An antibody Fv against 6-carboxy-5,6,7,8-tetrahydropterin synthase

One lysine stood out on the target, bacterial 6-carboxy-5,6,7,8-tetrahydropterin synthase. It sat on a helix beside a hydrophobic patch, where both chains of the starting antibody reached it. Every structure and outcome here was computed, and none was confirmed by experiment.

The target sequence was: MFIISVKIEFSAAHRIKGYKGNCSQFHGHNYKVEVNVKADEVNKIGMCVDFRKLSKISKNVISYLDHKNLNDVPLFKKNNPTAESIAKFIYEKIKQQLKGALSLYSVKVWETDKYAVTYSENKVNSEE

The starting antibody was: VH: QVHLEESGGGLVKPGGSLRLSCVASGFTFSSYAMSWIRQAPGKGLEWLSYIFYDGSRISNADSMKGRFTISRDNARSSLYLQVHSLRVEDTAVYYCARDLEDFGLTLREFEHWGQGTLVTVSS VL: QSALTQPPSASGTPGQRVTISCSGSSSSGGYLGIHWYQQLPGTAPKLLIYSDDFRPSGVPDRFSGSRSGTSASLAISGLRSEDEADYYCAALDIISNTLVFGTGTKVTVL

Modelled complex:
């Protein structure tokens, strides 16, 4: 089993509606995103995945959020643009593009250097 | 050598139905996602439908929903498109296409195409 | 359903550089990658560029792609008579997970 990781950064502004305090005002973050893909095999040249293509796909998904006011993004019109909802969005859109021996392991989003959320869909298989 | 061959086109009246086929050779068919694309005479390309390598995921263009059904038979290396309730505007060359790679990433990059089969819808 | 917008035509003389634009019409959407196809008269399309700027094996490096946001460009340098064809962009929409082709550009070599 292999875990392949790419790291991407983006910048965005948001506010958290219904929260008391400074987070209810617009503020910006430099988000850091780690995309972790699980691979059980290598291809015929000994590679799990083309890192350039994985990085490009991840950057393209994240570009939907980059340099945006997240509260204006249609995805977040009814929901607060939290690190949790950001991580889940990125996870789901990258997952849709994976097939075969690749699966999405996790997406981790740092809102600051100290605070991060990891989203993963660990499925429980049949009893072993 | 990768080869895709469409068949099943022809003349049909409005409201009619056809089943288009695409037979694959020169690669492991069961490892690749497949799509159908059409092109009306003198017009551009239109993506219709996509099916995952094992048939577990299907995606359709909104305009084709409910009238077109994609399927595959991996044992026969064959892709199908069942088309119903045909209209004059469905007149087109219909292509099958294979995604670029077999190892885990797909953005519907169609590296290999068949020659196309012509469907003509006319009274 | 919105198509990607391309100029209907472009032309150049042999040896020139021709560029073809491809513009998304949805401000709420984004694309996972923009691909380019060449279609010679009477033939099936051929993949030239995938995922914005990658070339398949066998495509000459005088074909190049670039992207900025929802807009992309195909460049053909050193234009040759065999480049006279229709060119289509295509993109996979991030939100809908559906593929959309561009309106097509006919390139004429003068």
């Amino acid at each position: 089993m292999f875990i392949i990781s790419v790291k991407i950064e983006f910048s965005a502004a948001h506010r958290i509606k219904g929260y008391k305090g400074n987070c209810s005002q617009f503020h910006g973050h430099n988000y850091k995103v780690e995309v972790n893909v699980k691979a059980d095999e290598v291809n015929k040249i000994g590679m799990c995945v083309d890192f350039r293509k994985l990085s490009k796909i991840s950057k393209n998904v994240i570009s939907y959020l980059d340099h945006k006011n997240l509260n204006d993004v249609p995805l977040f019109k009814k929901n607060n643009p939290t690190a949790e909802s950001i991580a889940k969005f990125i996870y789901e859109k990258i997952k849709q593009q994976l097939k075969g021996a690749l699966s999405l392991y996790s997406v981790k989003v740092w809102e600051t250097d100290k605070y991060a959320v990891t989203y993963s869909e660990n499925k429980v298989n049949s009893e072993e | 050598q990768v080869h895709l061959e469409e068949s099943g086109g022809g003349l049909v009246k409005p409201g009619g139905s056809l089943r288009l086929s695409c037979v694959a050779s020169g690669f492991t068919f069961s490892s690749y996602a497949m799509s159908w694309i059409r092109q009306a005479p003198g017009k551009g390309l239109e993506w219709l439908s996509y099916i995952f390598y094992d048939g577990s995921r299907i995606s359709n263009a909104d305009s084709m929903k409910g009238r077109f059904t994609i399927s595959r038979d991996n044992a026969r290396s064959s892709l199908y498109l069942q088309v119903h309730s045909l209209r004059v505007e469905d007149t087109a060359v219909y292509y099958c296409a294979r995604d670029l790679e077999d190892f885990g990433l797909t953005l519907r990059e169609f590296e290999h195409w068949g020659q196309g089969t012509l469907v003509t819808v006319s009274s | 359903q919105s198509a990607l917008t391309q100029p209907p035509s472009a032309s150049g003389t042999p040896g020139q550089r021709v560029t073809i634009s491809c513009s998304g019409s949805s401000s709420s959407g984004g694309y996972l990658g923009i691909h380019w196809y060449q279609q010679l008269p009477g033939t099936a399309p051929k993949l030239l560029i995938y995922s914005d700027d990658f070339r398949p094996s066998g495509v000459p490096d005088r074909f190049s792609g670039s992207r900025s946001g929802t807009s992309a460009s195909l460049a053909i340098s050193g234009l040759r008579s065999e480049d006279e064809a229709d060119y289509y962009c295509a993109a996979l929409d991030i939100i809908s997970n559906t593929l959309v082709f561009g309106t097509g550009t006919k390139v004429t070599v003068l």

Numbering ran sequentially along each chain. Each variant was built on and compared with the best design so far, which we call the template.

1. We began with three mutations in heavy-chain CDR-H3, p.Phe103Gly, p.Leu105Phe and p.Thr106Glu, plus light-chain p.Ile95Leu. On the target, Phe103 had touched Asn43 and Val49, Leu105 the patch around Leu54, Ile57 and Leu98, Thr106 Gln97 and Lys99, and Ile95 Tyr64, Phe89 and Lys93. Predicted affinity turned out higher, and this became the template. Phe105 covered the patch, Glu106 and Leu95 kept their predecessors' contacts, and Gly103 made little contact. The larger ring may have suited this hydrophobic surface, but no mutation could be credited alone.

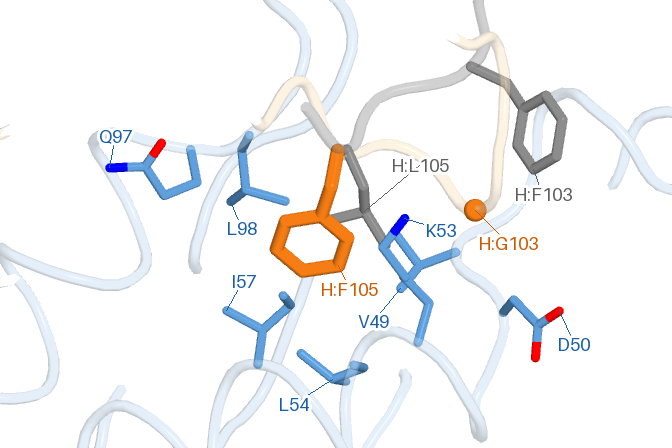
Heavy-chain p.Leu105Phe and p.Phe103Gly near target Val49, Leu54, Ile57 and Leu98, with old side chains gray, new ones orange and target residues blue. Throughout, dashed lines are the polar contacts of just the one model drawn; only those that persist from model to model count as bonds in the text.

2. Light-chain p.Ser51Gln lengthened a CDR-L2 residue that hydrogen-bonded to target Lys53. The prediction was impaired binding. Gln51 bonded to target Asn60 instead, and light-chain Asp52 lost its own bond there, so the longer side chain probably displaced a useful neighbor.

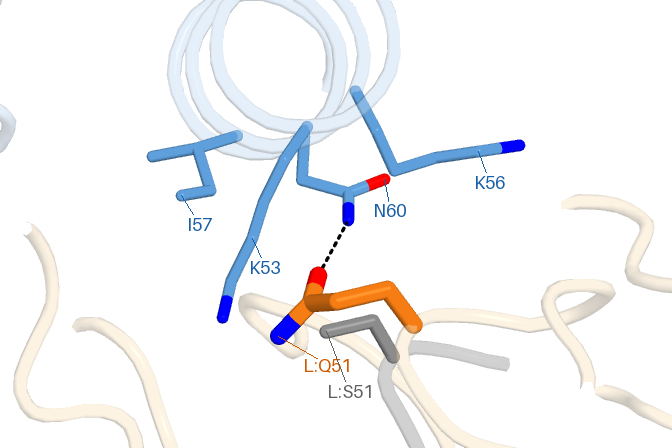
Light-chain p.Ser51Gln with target Lys53, Lys56 and Asn60.

3. Next came heavy-chain p.Arg57His and light-chain p.Leu32Pro. Arg57 had grazed target Gln96, while Leu32 rested on target Gln97 and made a backbone hydrogen bond to Asn60. Against the template, the computed outcome was strongly negative. No reliable pose emerged. Proline restricts the backbone and may have distorted CDR-L1, though the histidine could have contributed.

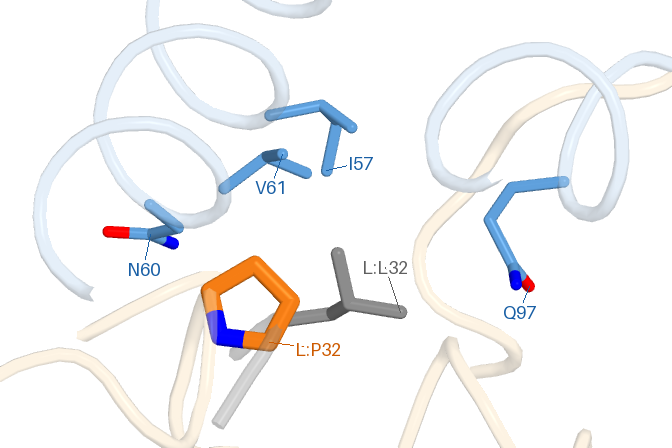
Light-chain p.Leu32Pro, laid onto the template's pose, with target Asn60, Val61 and Gln97.

4. Heavy-chain p.Phe105Glu and light-chain p.Phe54Glu replaced the ring on the hydrophobic patch and another lying against target Arg52, Lys53 and Lys56. Together they were predicted to be highly detrimental, and the antibody could not be placed with confidence. Despite the basic residues nearby, burying a carboxylate against leucine and isoleucine was probably costly.

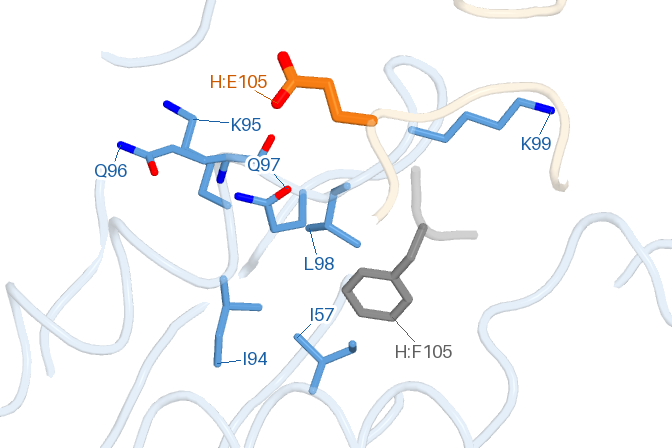
Heavy-chain p.Phe105Glu, laid onto the template's pose, with target Ile57, Gln97 and Leu98.

5. This variant combined heavy-chain p.Tyr53Leu, p.Glu101Tyr and p.Leu107Phe with light-chain p.Ser51Thr. On the target, Tyr53 had touched Gly100, Glu101 had formed a salt bridge with Lys99, Leu107 had met Ile57 and Gln97, and Ser51 had bonded to Lys53. Modelled binding was much weaker than in the template. Without a dependable pose, we could not separate lost charge pairing from crowding or other causes.

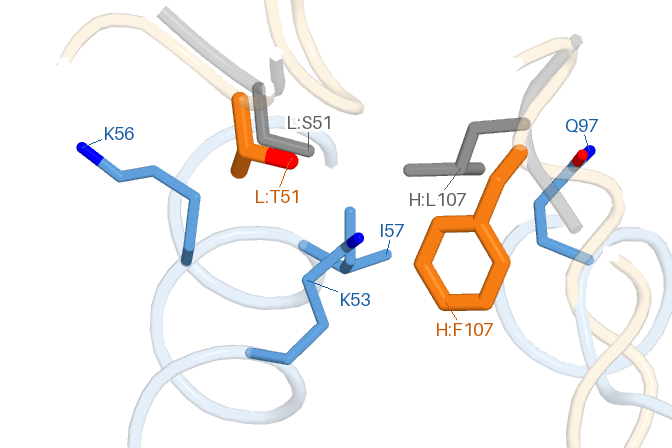
Heavy-chain p.Leu107Phe and light-chain p.Ser51Thr, laid onto the template's pose, with target Lys53, Ile57 and Gln97.

6. Heavy-chain p.Ser31Gln changed a CDR-H1 residue whose backbone bonded to target Lys99, and light-chain p.Thr98Val changed one with no lasting target contact. Predicted affinity came out higher, and both mutations entered the template. Gln31 kept the backbone bond and Val98 stayed clear of the target, so the contacts did not explain the gain.

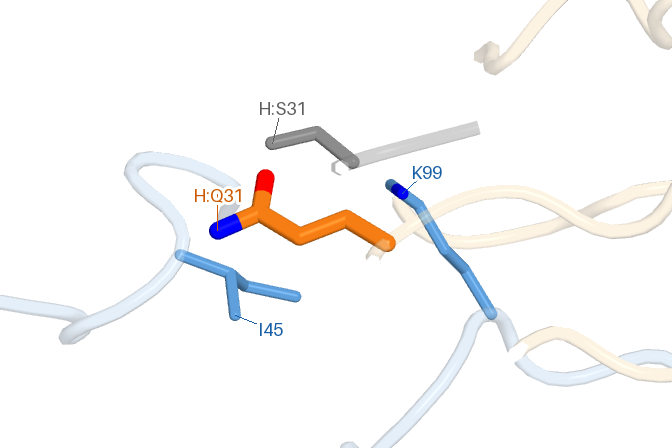
Heavy-chain p.Ser31Gln with target Ile45 and Lys99.

7. Heavy-chain p.Tyr53Ile and p.Arg108Ser altered residues that lay against target Gly100 and brushed Gln97, respectively. The calculation gave severely impaired binding. Neither replacement held a contact, and heavy-chain Phe52 and Phe105 and light-chain Ser51 each lost an interaction. The original side chains may have supported the surrounding loops.

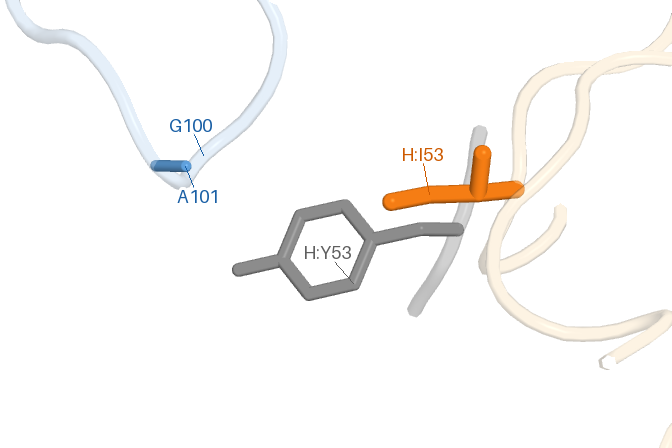
Heavy-chain p.Tyr53Ile with target Gly100 and Ala101.

8. Heavy-chain p.Gly104Asn added a side chain where CDR-H3 bonded, backbone to backbone, with target Lys99. Relative to the template, the computed effect was sharply negative. Asn104 kept that bond and reached target Val49 and Leu102, while heavy-chain Phe52 and Tyr53 left target Gly100. A polar amide probably suited those hydrophobic neighbors poorly, or the loop needed glycine's flexibility.

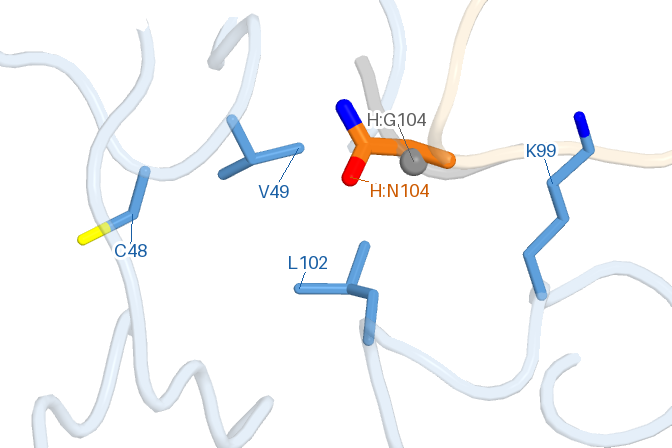
Heavy-chain p.Gly104Asn with target Val49, Lys99 and Leu102.

9. Heavy-chain p.Glu109Val removed a CDR-H3 salt bridge to target Lys53. It was predicted to be beneficial and was carried into the template. Val109 had no steady target contact, but heavy-chain Phe105 reached target Leu102 and Glu106 paired with Lys99, while a few CDR-H2 contacts disappeared. The loop may have settled better without that bridge.

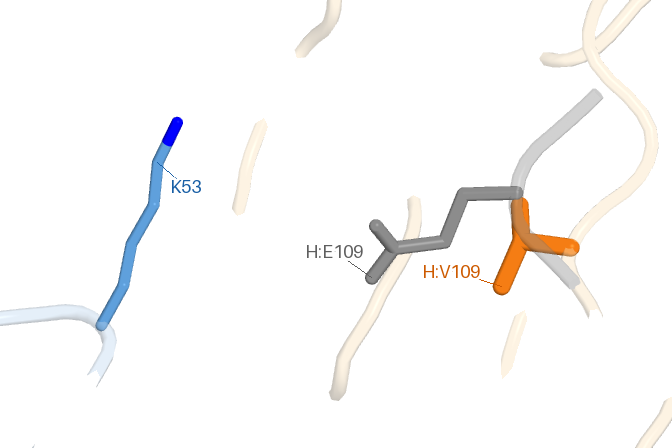
Heavy-chain p.Glu109Val with target Lys53.

10. We then had heavy-chain p.Asp102Ala and light-chain p.Ser27Tyr. Asp102 had formed a salt bridge with target Lys53, and Ser27 had skimmed target Pro74. Binding was expected to be far weaker than the template's. Both replacements made only glancing contact, and light-chain Tyr50 and Ser28 lost bonds to target Lys53 and Tyr64. Losing the charge partner was a plausible cause, though not an isolated one.

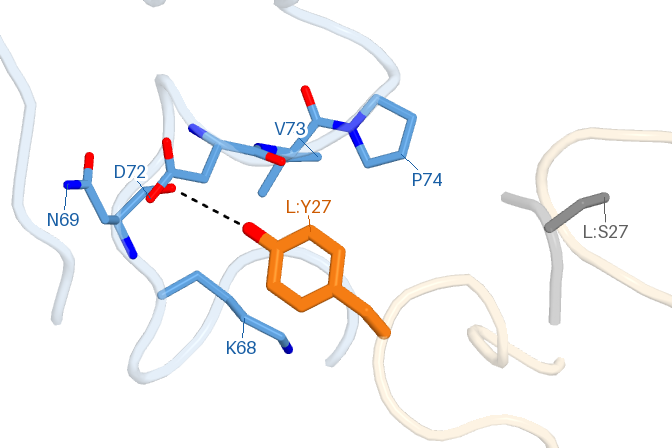
Light-chain p.Ser27Tyr, with the old binder laid onto the new pose, near target Asp72, Val73 and Pro74.

11. Heavy-chain p.Gly103His and light-chain p.Gly30Asn replaced glycines that just reached target Leu102 and Tyr64, respectively. Computed affinity turned out lower. The new side chains added little contact. Light-chain Leu32 and Ile94 gained target Val61, but Ser28 lost its bond to Tyr64, suggesting an unhelpful shift of CDR-L1.

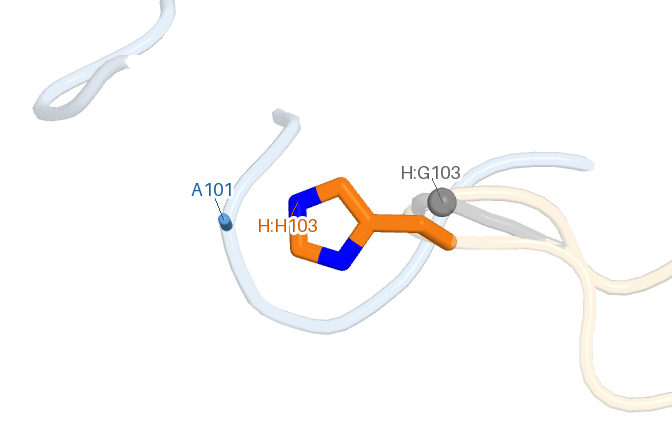
Heavy-chain p.Gly103His with target Ala101.

12. Heavy-chain p.Glu106Arg came with light-chain p.Ser51Tyr, p.Phe54Tyr and p.Asn97Gln. On the target, Glu106 had held Gln97 and Lys99, Ser51 had grazed Lys56, Phe54 had lain against Arg52, Lys53 and Lys56, and Asn97 had bonded to Gln96. The prediction was greatly impaired binding, with no trustworthy pose. Arginine beside target Lys99 may have been repelled, though any of these mutations could have contributed.

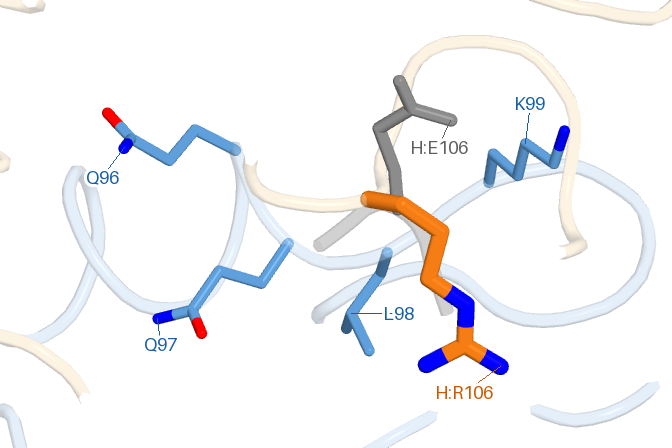
Heavy-chain p.Glu106Arg, laid onto the template's pose, with target Gln97 and Lys99.

13. Heavy-chain p.Glu106Val, by itself, changed the residue that paired with target Lys99 and bonded to the backbone of Gln97. The computed outcome was essentially flat, and the template stayed. Val106 lost the salt bridge but kept the backbone bond and packing on Lys99, so the negative charge appeared dispensable.

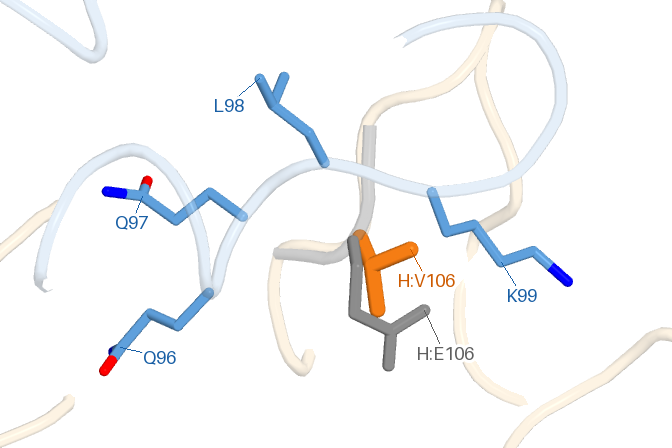
Heavy-chain p.Glu106Val with target Gln97 and Lys99.

14. Light-chain p.Ser28Ile and p.Gly29Met enlarged CDR-L1 where Ser28 made a backbone bond to target Tyr64 and Gly29 lightly touched it. They were predicted to be very detrimental. Neither new residue stayed on the target, and light-chain Asp52 and Asp53 lost bonds to target Asn60 and Lys56. The bulk probably reshaped the loop and shifted the light chain.

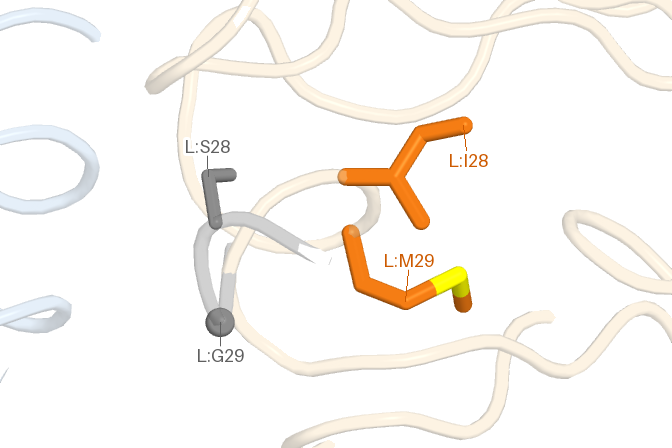
Light-chain p.Ser28Ile and p.Gly29Met, with the old binder laid onto the new pose and no target residue close enough to draw.

15. Light-chain p.Gly30Gln and p.Ile94Val both lay near target Tyr64, which Gly30 grazed and Ile94 packed against along with Phe89 and Lys93. Modelled binding was much weaker than in the template. Gln30 bonded to target Ser63 and met Tyr64, but light-chain Ser28 again lost its bond, and Val94 no longer packed on Lys93. A disturbed loop or thinner packing may have outweighed the new contacts.

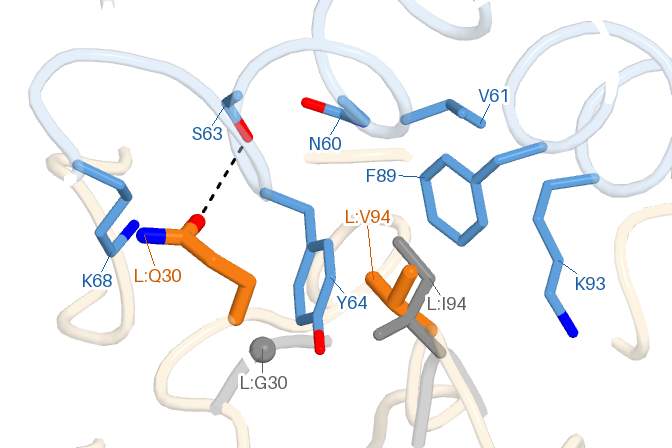
Light-chain p.Ile94Val and p.Gly30Gln with target Ser63, Tyr64, Phe89 and Lys93.

16. Heavy-chain p.Asp102Trp put a large ring in place of the acid paired with target Lys53. Predicted affinity turned out far lower. Trp102 packed on target Lys53 and Ile57, but the salt bridge vanished, as did hydrogen bonds from light-chain Tyr50 and Asp52. Taken with the alanine variant, this suggested that a small acid suited the position.

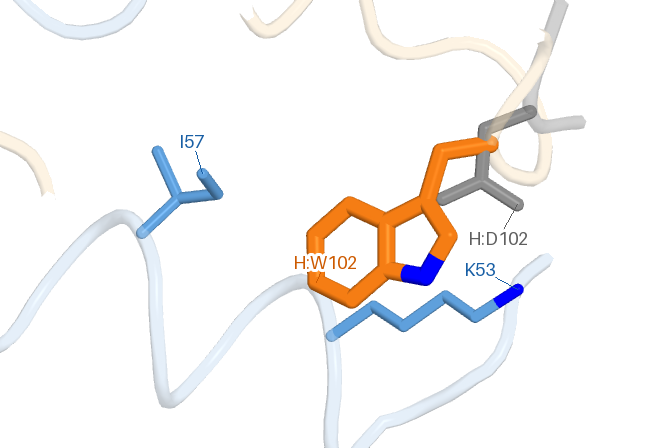
Heavy-chain p.Asp102Trp with target Lys53 and Ile57.

The best design was variant 9, predicted to bind far better than the start, with a confidently modelled interface. It carried heavy-chain p.Ser31Gln, p.Phe103Gly, p.Leu105Phe, p.Thr106Glu and p.Glu109Val, and light-chain p.Ile95Leu and p.Thr98Val.

Its sequence was: VH: QVHLEESGGGLVKPGGSLRLSCVASGFTFSQYAMSWIRQAPGKGLEWLSYIFYDGSRISNADSMKGRFTISRDNARSSLYLQVHSLRVEDTAVYYCARDLEDGGFELRVFEHWGQGTLVTVSS VL: QSALTQPPSASGTPGQRVTISCSGSSSSGGYLGIHWYQQLPGTAPKLLIYSDDFRPSGVPDRFSGSRSGTSASLAISGLRSEDEADYYCAALDILSNVLVFGTGTKVTVL

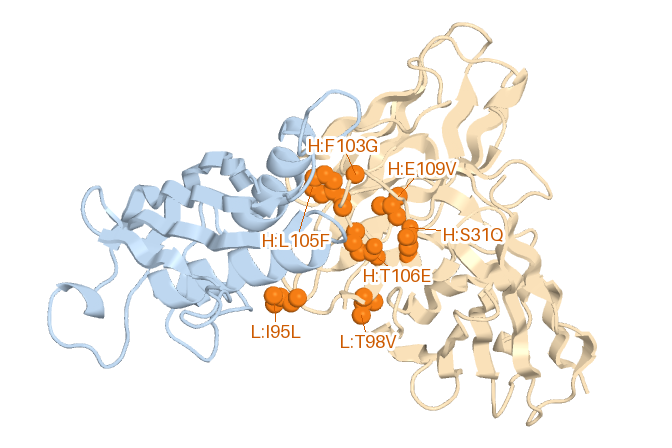
The final complex, with the target pale blue, the binder pale orange and side chains that differ from the start as orange spheres.

So what did this target want? In the heavy chain, the predictions favored a large hydrophobic residue at 105 over target Leu54, Ile57 and Leu98, aspartate at 102 facing Lys53, and glycine at 104 against the Lys99 backbone. Position 106 accepted glutamate or valine, and 109 did better with valine than glutamate.

In the light chain, the favored design kept Tyr50, Asp52, Asp53 and Phe54 along the target's basic helix, small residues at 28 to 30 beside Tyr64, and aliphatic side chains at 94 and 95 against that same tyrosine. The predictions argued against lengthening light-chain Ser51 and, less certainly because mutations came together, against charge on the hydrophobic patch and bulk or proline in CDR-L1.